# A nanobody against a UPF0102 protein

Just past the end of a helix, our target presents a loop tyrosine, with an aromatic ring to lean on and a hydroxyl for hydrogen bonding. The target is UPF0102 protein SAMN04488120_10392 from Gammaproteobacteria, possibly just one domain of it.

The target sequence: MIRGAQAEDAALALLQRRGLELVARNFRCRGGELDLVMLDDDVLVIVEVRARTHPGFAGAAESVDARKRARLVAATQMFLLAYPHHAQRAVRFDLVAYDGNRAEWIQAAFDG

The starting nanobody: EVQLVESGGGLVQAGGSLRLSCVASGISIEDDTMAWYRQPPGNERDWVATINPFGTYYADSVKGRFTVSRDNAKNTLYLQMNSLEPEDTATYYCWDVKEDIWGQGTLVTVSS

Modelled complex:
Amino acid sequence: MIRGAQAEDAALALLQRRGLELVARNFRCRGGELDLVMLDDDVLVIVEVRARTHPGFAGAAESVDARKRARLVAATQMFLLAYPHHAQRAVRFDLVAYDGNRAEWIQAAFDG
Amino acid sequence: EVQLVESGGGLVQAGGSLRLSCVASGISIEDDTMAWYRQPPGNERDWVATINPFGTYYADSVKGRFTVSRDNAKNTLYLQMNSLEPEDTATYYCWDVKEDIWGQGTLVTVSS
Repeated sequence: MIRGAQAEDAALALLQRRGLELVARNFRCRGGELDLVMLDDDVLVIVEVRARTHPGFAGAAESVDARKRARLVAATQMFLLAYPHHAQRAVRFDLVAYDGNRAEWIQAAFDG
Repeated sequence: EVQLVESGGGLVQAGGSLRLSCVASGISIEDDTMAWYRQPPGNERDWVATINPFGTYYADSVKGRFTVSRDNAKNTLYLQMNSLEPEDTATYYCWDVKEDIWGQGTLVTVSS
């Protein structure tokens, strides 16, 4: 079973193998934090890493509620103020969800 | 109680150097994303540099001339400014992104 920091490390490795470049990790600001910030060519990708507790029909992607989405968007806005050289990039929100040791990478899991 | 205090500003001739300090009290800046911004007379605040635990980032206008660093033991952020130009004249502010707190600023005047 994979947890927290191990899931984040695994997700980073997975995404790097798929050609994405790490920009930042564990970015913290008032009211939010971003697990991984990556580049996919010119697109800035905000990656949330989740671990599932049950393999049921409802996946981790279906559990990203409106409050969590709002916090991710707000943290991204703060990130762009701290790193304005990325401010002109398109932004995409992805999810990497773990079910045990199996990963599911959901690109564009929600709109910002 | 919680504050950032900049110092080290002053009058310097073009080509000269200054080192700015930003001392934090009431919070720790260790592992925080920190930034320097500047406000030229009569203009908006412009981004100068950002530091996080993984690296440093600079505006094109200062790259190669300015270096941001920090000393966690002294809870202090620094900006080393070399090869100063009149266009660098501004009030310089430090910003702790996590706490969303700004200092009061220190004035740098570069004479031709």

Every structure here is a model, and every verdict on whether binding rises, falls or holds comes from computation rather than measurement. Numbering runs sequentially along each chain, without an antibody scheme.

That tyrosine is the target's Y83. The helix before it offers M78, L81 and A82, and P84 and H85 follow it. Nearby strands contribute L22 to A24 and F27 to C29, leading to R30 in a loop. Each candidate carries substitutions in the nanobody and is compared with the best design so far.

## Along the helix and around Y83

We begin in CDR3 with D100G. The original aspartate only grazes the target's R30 and M78. Computed binding drops steeply, and the glycine variant cannot be placed reliably on the target. So light a contact hardly explains this; perhaps the aspartate helps shape the loop, which glycine would loosen.

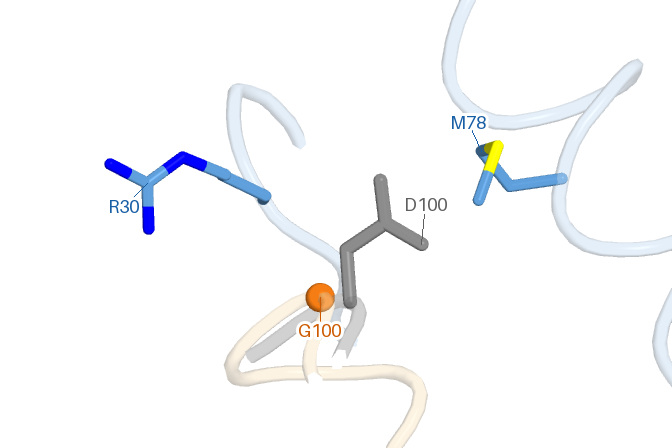
D100G beside the target's R30 and M78, with the old side chain in gray, the new one in orange and target residues in blue. Here and below, any dashes link polar atoms that lie close in one sampled model; a bond that most other predictions lack is treated as absent in the text.

Three positions back, V97 rests against the target's F27, and the candidate is V97I. It underperforms badly in silico, leaving no trustworthy binding geometry. Isoleucine is just one carbon larger, so I suspect there is little spare room here.

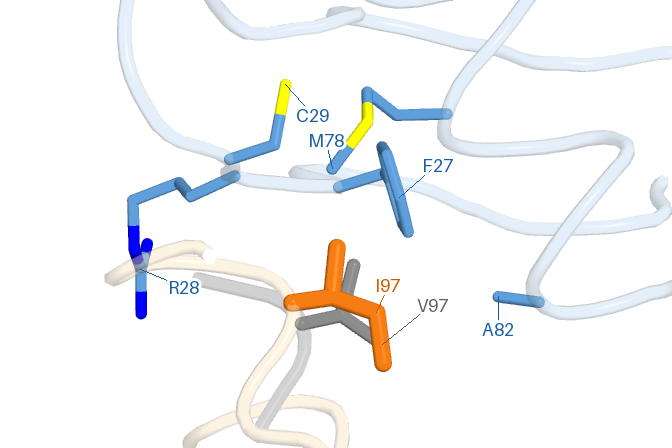
V97I with the target's F27, R28, C29, M78 and A82.

Y57R takes us to CDR2, where the tyrosine lies against the target's Y83 and H85. This candidate is predicted to bind more weakly, and its position on the target is uncertain. A flexible, charged chain is probably a poor stand-in for a flat ring between two aromatic neighbours.

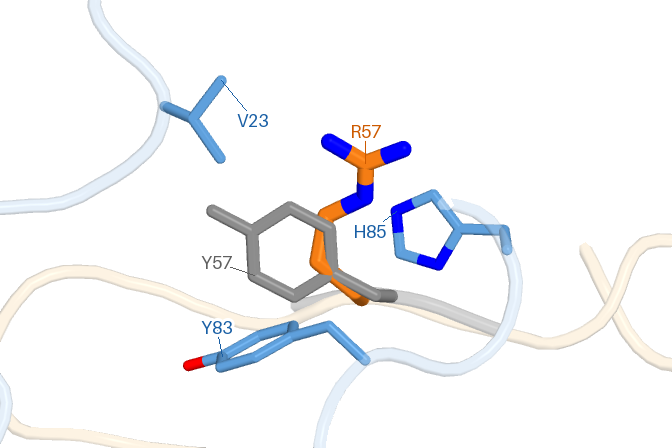
Y57R near the target's V23, Y83 and H85.

In CDR1, D31A removes an aspartate that has no lasting contact with the target. Computed binding is essentially unchanged. The alanine makes no steady contact either, so this charge seems to contribute little. We still hold the starting design.

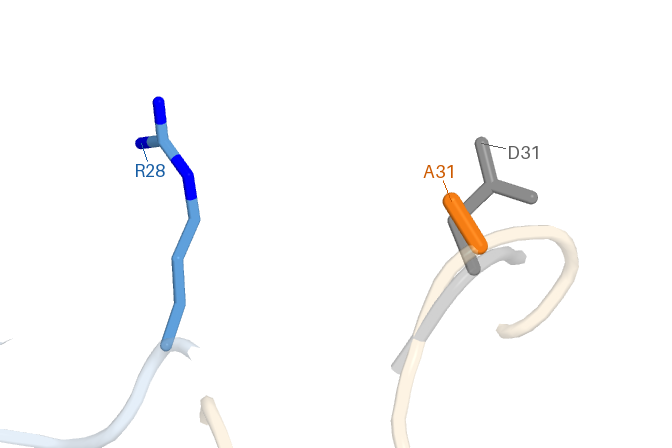
D31A and the target's R28.

Now consider T50I together with D100Y. T50, in CDR2, hydrogen-bonds to the backbone of the target's A82 and nestles against A82 and Y83, while D100 skims R30 and M78. The pair is predicted to bind far more weakly, and no dependable complex emerges. Losing the threonine hydroxyl or the aspartate could be responsible, and we cannot separate them.

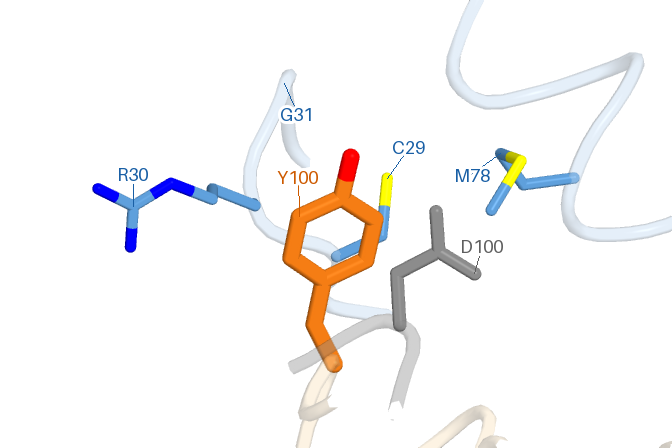
D100Y among the target's C29, R30, G31 and M78.

## The strands and the R30 loop

K98R exchanges one positive side chain for another. The lysine lies along the target's R28, bringing like charges close, and its backbone hydrogen-bonds to the backbone of R30. Computed binding goes up, so this becomes the best design so far. The arginine keeps both the packing and the backbone bond. Its charge sits less close to R28 in this model, but it is still positive, so a likelier reason may be that the flat ends of two arginines can stack.

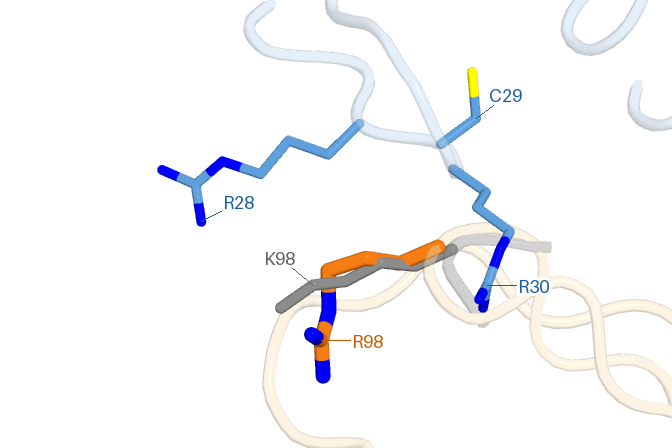
K98R alongside the target's R28, C29 and R30.

With R98 in place, we try N52Y and F54M in CDR2. N52 hydrogen-bonds to the target's Y83, and F54 leans on R25. The candidate underperforms in silico. Y52 bonds to the backbone of V23 and touches A24 and Y83, while M54 only brushes R25. The original bond to Y83 is gone, and the nanobody's T33 loses touch with that ring. A disturbed fit around Y83 is plausible, though either substitution could contribute.

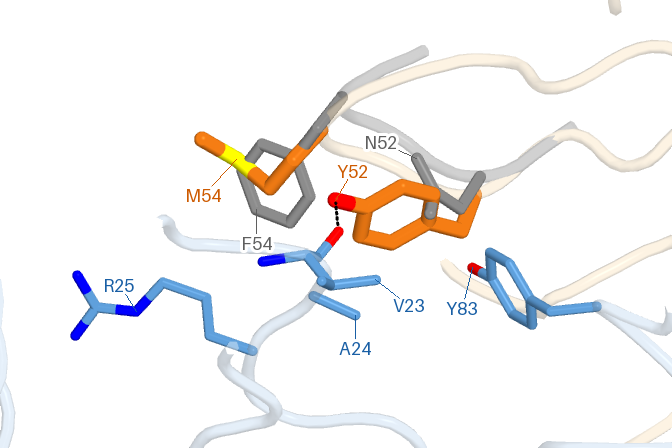
N52Y and F54M with the target's V23, A24, R25 and Y83.

F54R alone again replaces the ring that leans on the target's R25. Computed binding stays about level, and we keep the phenylalanine. The arginine finds no steady partner, and the nanobody's W47 slips away from H85. Apparently the ring's contact with R25 is worth little.

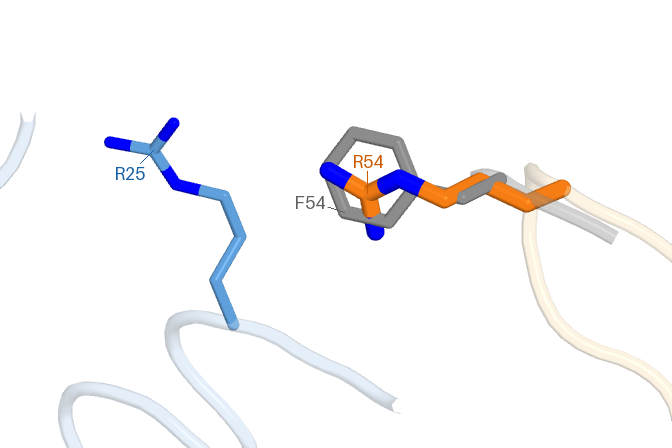
F54R next to the target's R25.

Back in CDR3, E99V comes with D100E. E99 has a backbone hydrogen bond to the target's R30, and D100 now sits against R30 and M78. Computed binding falls sharply, with no reliable arrangement for the complex. Glutamate keeps the charge at 100 but adds length, and valine may constrain the backbone at 99. Either might upset the loop.

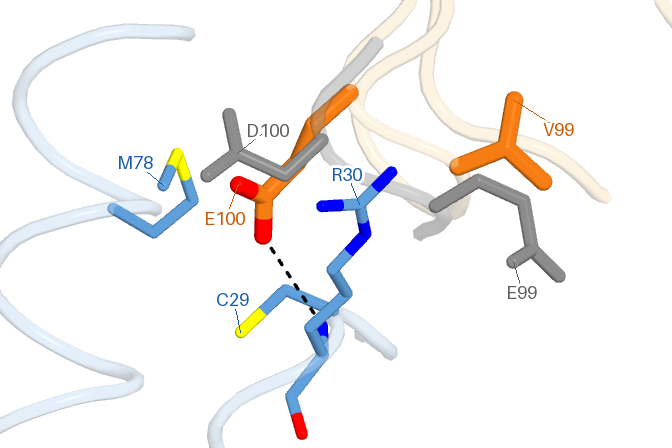
E99V and D100E with the target's C29, R30 and M78.

The next candidate combines F54R with E99Y, changing the ring beside the target's R25 and the glutamate bonded to R30. It outperforms the best design so far in silico, and both substitutions are carried forward. R54 just reaches L22, and Y99 only grazes R30, without the earlier hydrogen bond. Since F54R alone made no difference, E99Y seems to matter, by itself or in combination. These faint contacts do not explain the gain.

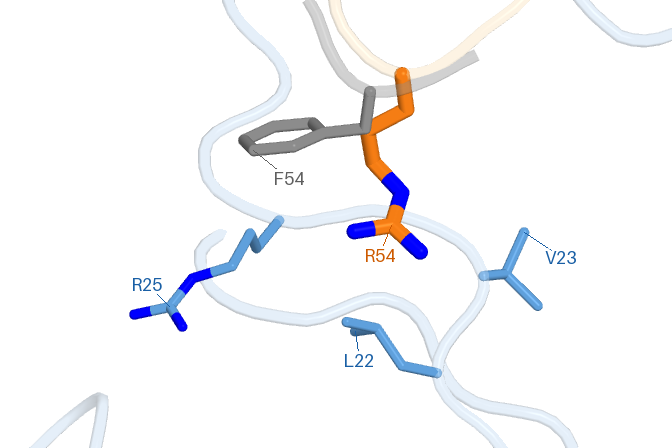
F54R near the target's L22, V23 and R25.

D100R reverses the charge of the aspartate lying against the target's R30 and M78. The candidate is predicted to bind much more weakly and has no well-defined placement. Repulsion from R30 could contribute, but uncharged glycine also fared badly, which suggests the loss of aspartate itself matters.

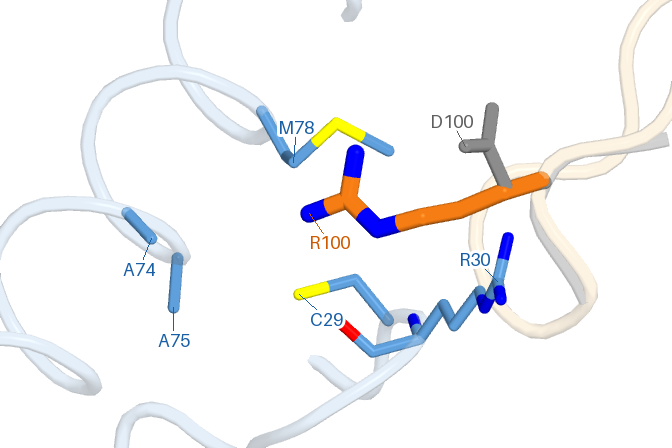
D100R, laid onto the earlier design's pose, with the target's C29, R30, A74, A75 and M78.

## CDR1 and the faces of Y83 and F27

S28T alters a CDR1 serine with no persistent target contact. The candidate performs about equally in silico. Threonine also stays clear of the target, so its extra methyl presumably has nothing to act on, and the serine remains.

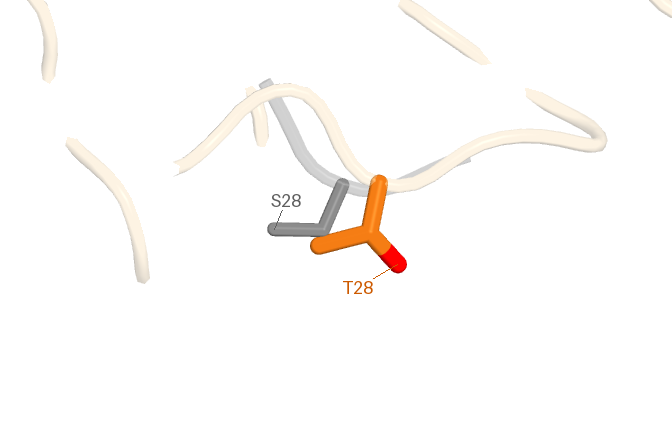
S28T, with no target residue close enough to be drawn.

N52D turns the asparagine that hydrogen-bonds to the target's Y83 into an acid of nearly the same shape. This design is predicted to bind more tightly, and we adopt it. D52 keeps the bond and also settles against Y83. Elsewhere in the nanobody, T33 gains a hydrogen bond to Y83, R54 closes in on L22, and V97 reaches A82. A carboxylate is a strong acceptor for a tyrosine hydroxyl, and it may draw the surrounding surfaces together.

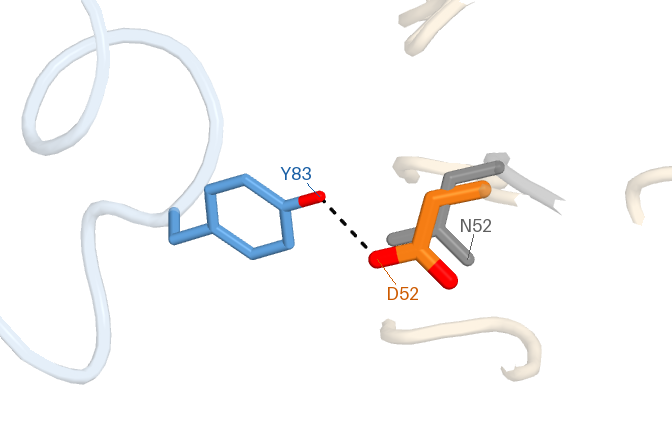
N52D and the target's Y83.

V97T puts a hydroxyl in place of one methyl on the valine, which now touches the target's F27 and A82. Computed binding holds roughly steady, so valine stays. Threonine keeps F27, loses A82 and hydrogen-bonds to the backbone of R28, perhaps an even trade. Set beside isoleucine, this suggests that size matters more here than polarity.

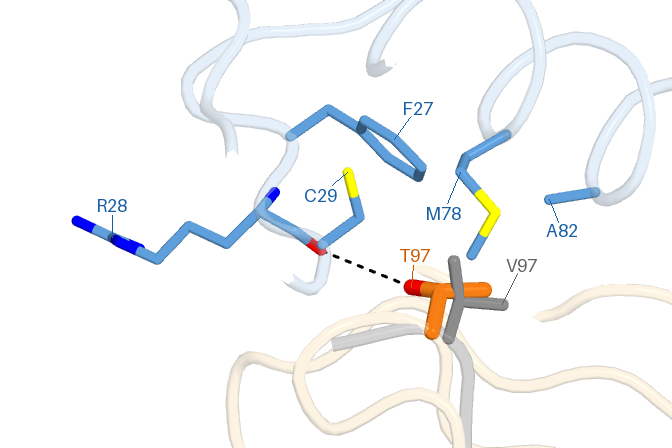
V97T with the target's F27, R28, C29, M78 and A82.

T33Y enlarges a CDR1 threonine that touches the target's F27 and Y83 and hydrogen-bonds to the latter. Computed binding goes down by a wide margin. The tyrosine still meets both rings, but the hydrogen bond disappears, and in CDR3, V97 loses A82 and R98 loses its packing with R28. The bulky ring probably props the surfaces apart.

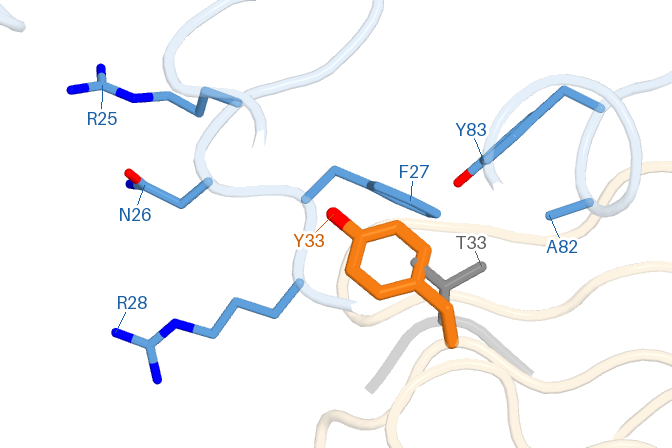
T33Y amid the target's R25, N26, F27, R28, A82 and Y83.

## Beside M78 and A82

D100K places lysine where the aspartate meets the target's R30 and M78. The candidate underperforms heavily in silico, and the model offers no credible docking. As with arginine, the likely cause is the missing short acid, perhaps worsened by a positive charge near R30.

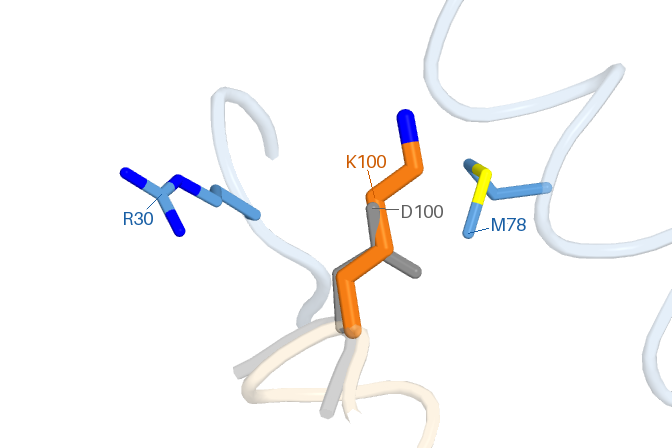
D100K beside the target's R30 and M78.

Next, T50V is paired with V97I. T50 bonds to the backbone of the target's A82 and touches Y83, while V97 contacts F27 and A82. Predicted binding is far weaker. V50 touches A82 and Y83 but has no hydroxyl to bond with, and I97 extends to C29. The nanobody's W47 and R54 gain hydrogen bonds to the backbones of A82 and L22, respectively, yet W95 loses A82. V97I was already costly alone in the starting design, so crowding may suffice as an explanation, leaving the share of T50V unknown.

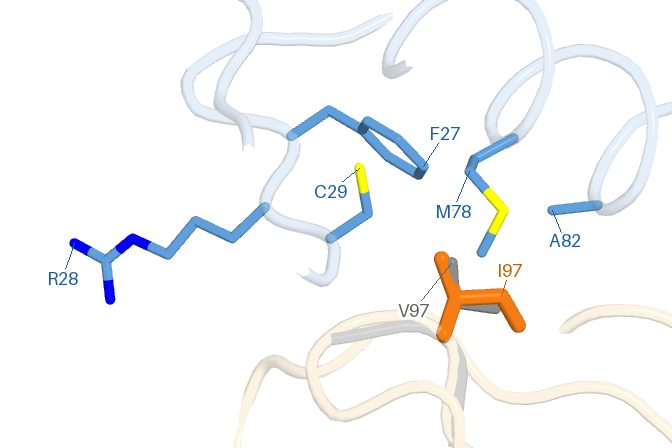
V97I against the target's F27, R28, C29, M78 and A82.

D52A with D100Q removes two acids, one bonded to and resting on the target's Y83, the other against R30 and M78. Here computed binding goes down a long way. A52 scarcely reaches Y83, and the nanobody's T33 and T50 lose their hold on it too. Q100 keeps both neighbours and adds a hydrogen bond to the R30 backbone. The unravelling around Y83 looks costly, but the missing aspartate at 100 could be as well.

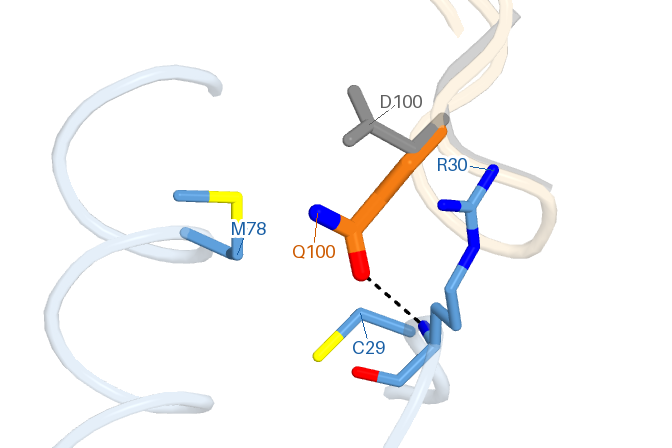
D100Q with the target's C29, R30 and M78.

## What this target wants

The best design overall carries N52D, F54R, K98R and E99Y. It is predicted to bind far more tightly than the starting nanobody, with a confidently modelled interface.

Its sequence: EVQLVESGGGLVQAGGSLRLSCVASGISIEDDTMAWYRQPPGNERDWVATIDPRGTYYADSVKGRFTVSRDNAKNTLYLQMNSLEPEDTATYYCWDVRYDIWGQGTLVTVSS

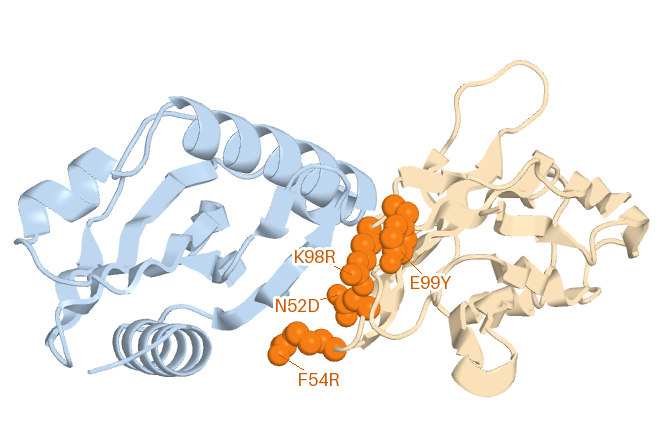
The whole final complex, with the target in pale blue, the nanobody in pale orange and the side chains that differ from the start as orange spheres.

The predictions favor a close, partly polar collar around the target's Y83. The nanobody supplies small hydrogen-bonding side chains at T33 and D52 and an aromatic ring at Y57. T50 touches Y83 and bonds to the A82 backbone, though it was never changed alone. The nanobody's W95 covers M78, L81 and A82, its Y37 bonds to the L81 backbone, and its W47 lies on P84 and H85. Those three were never varied, so their preferences are untested.

In CDR3, the predictions favor valine or threonine at 97 against the target's F27, and arginine at 98 along R28, even though those like charges are close again in the final model. They also favor aspartate at 100, beside R30 and M78: every candidate lacking it lost heavily in computed binding. Tyrosine at 99 accompanies a gain without any steady contact, while nanobody positions 28, 31 and 54 tolerate the changes tried singly.

What the predictions argue against is extra bulk at 33 or 97, arginine for the ring at 57, loosening the hydrogen bonds to the target's Y83, and giving up the aspartate at 100.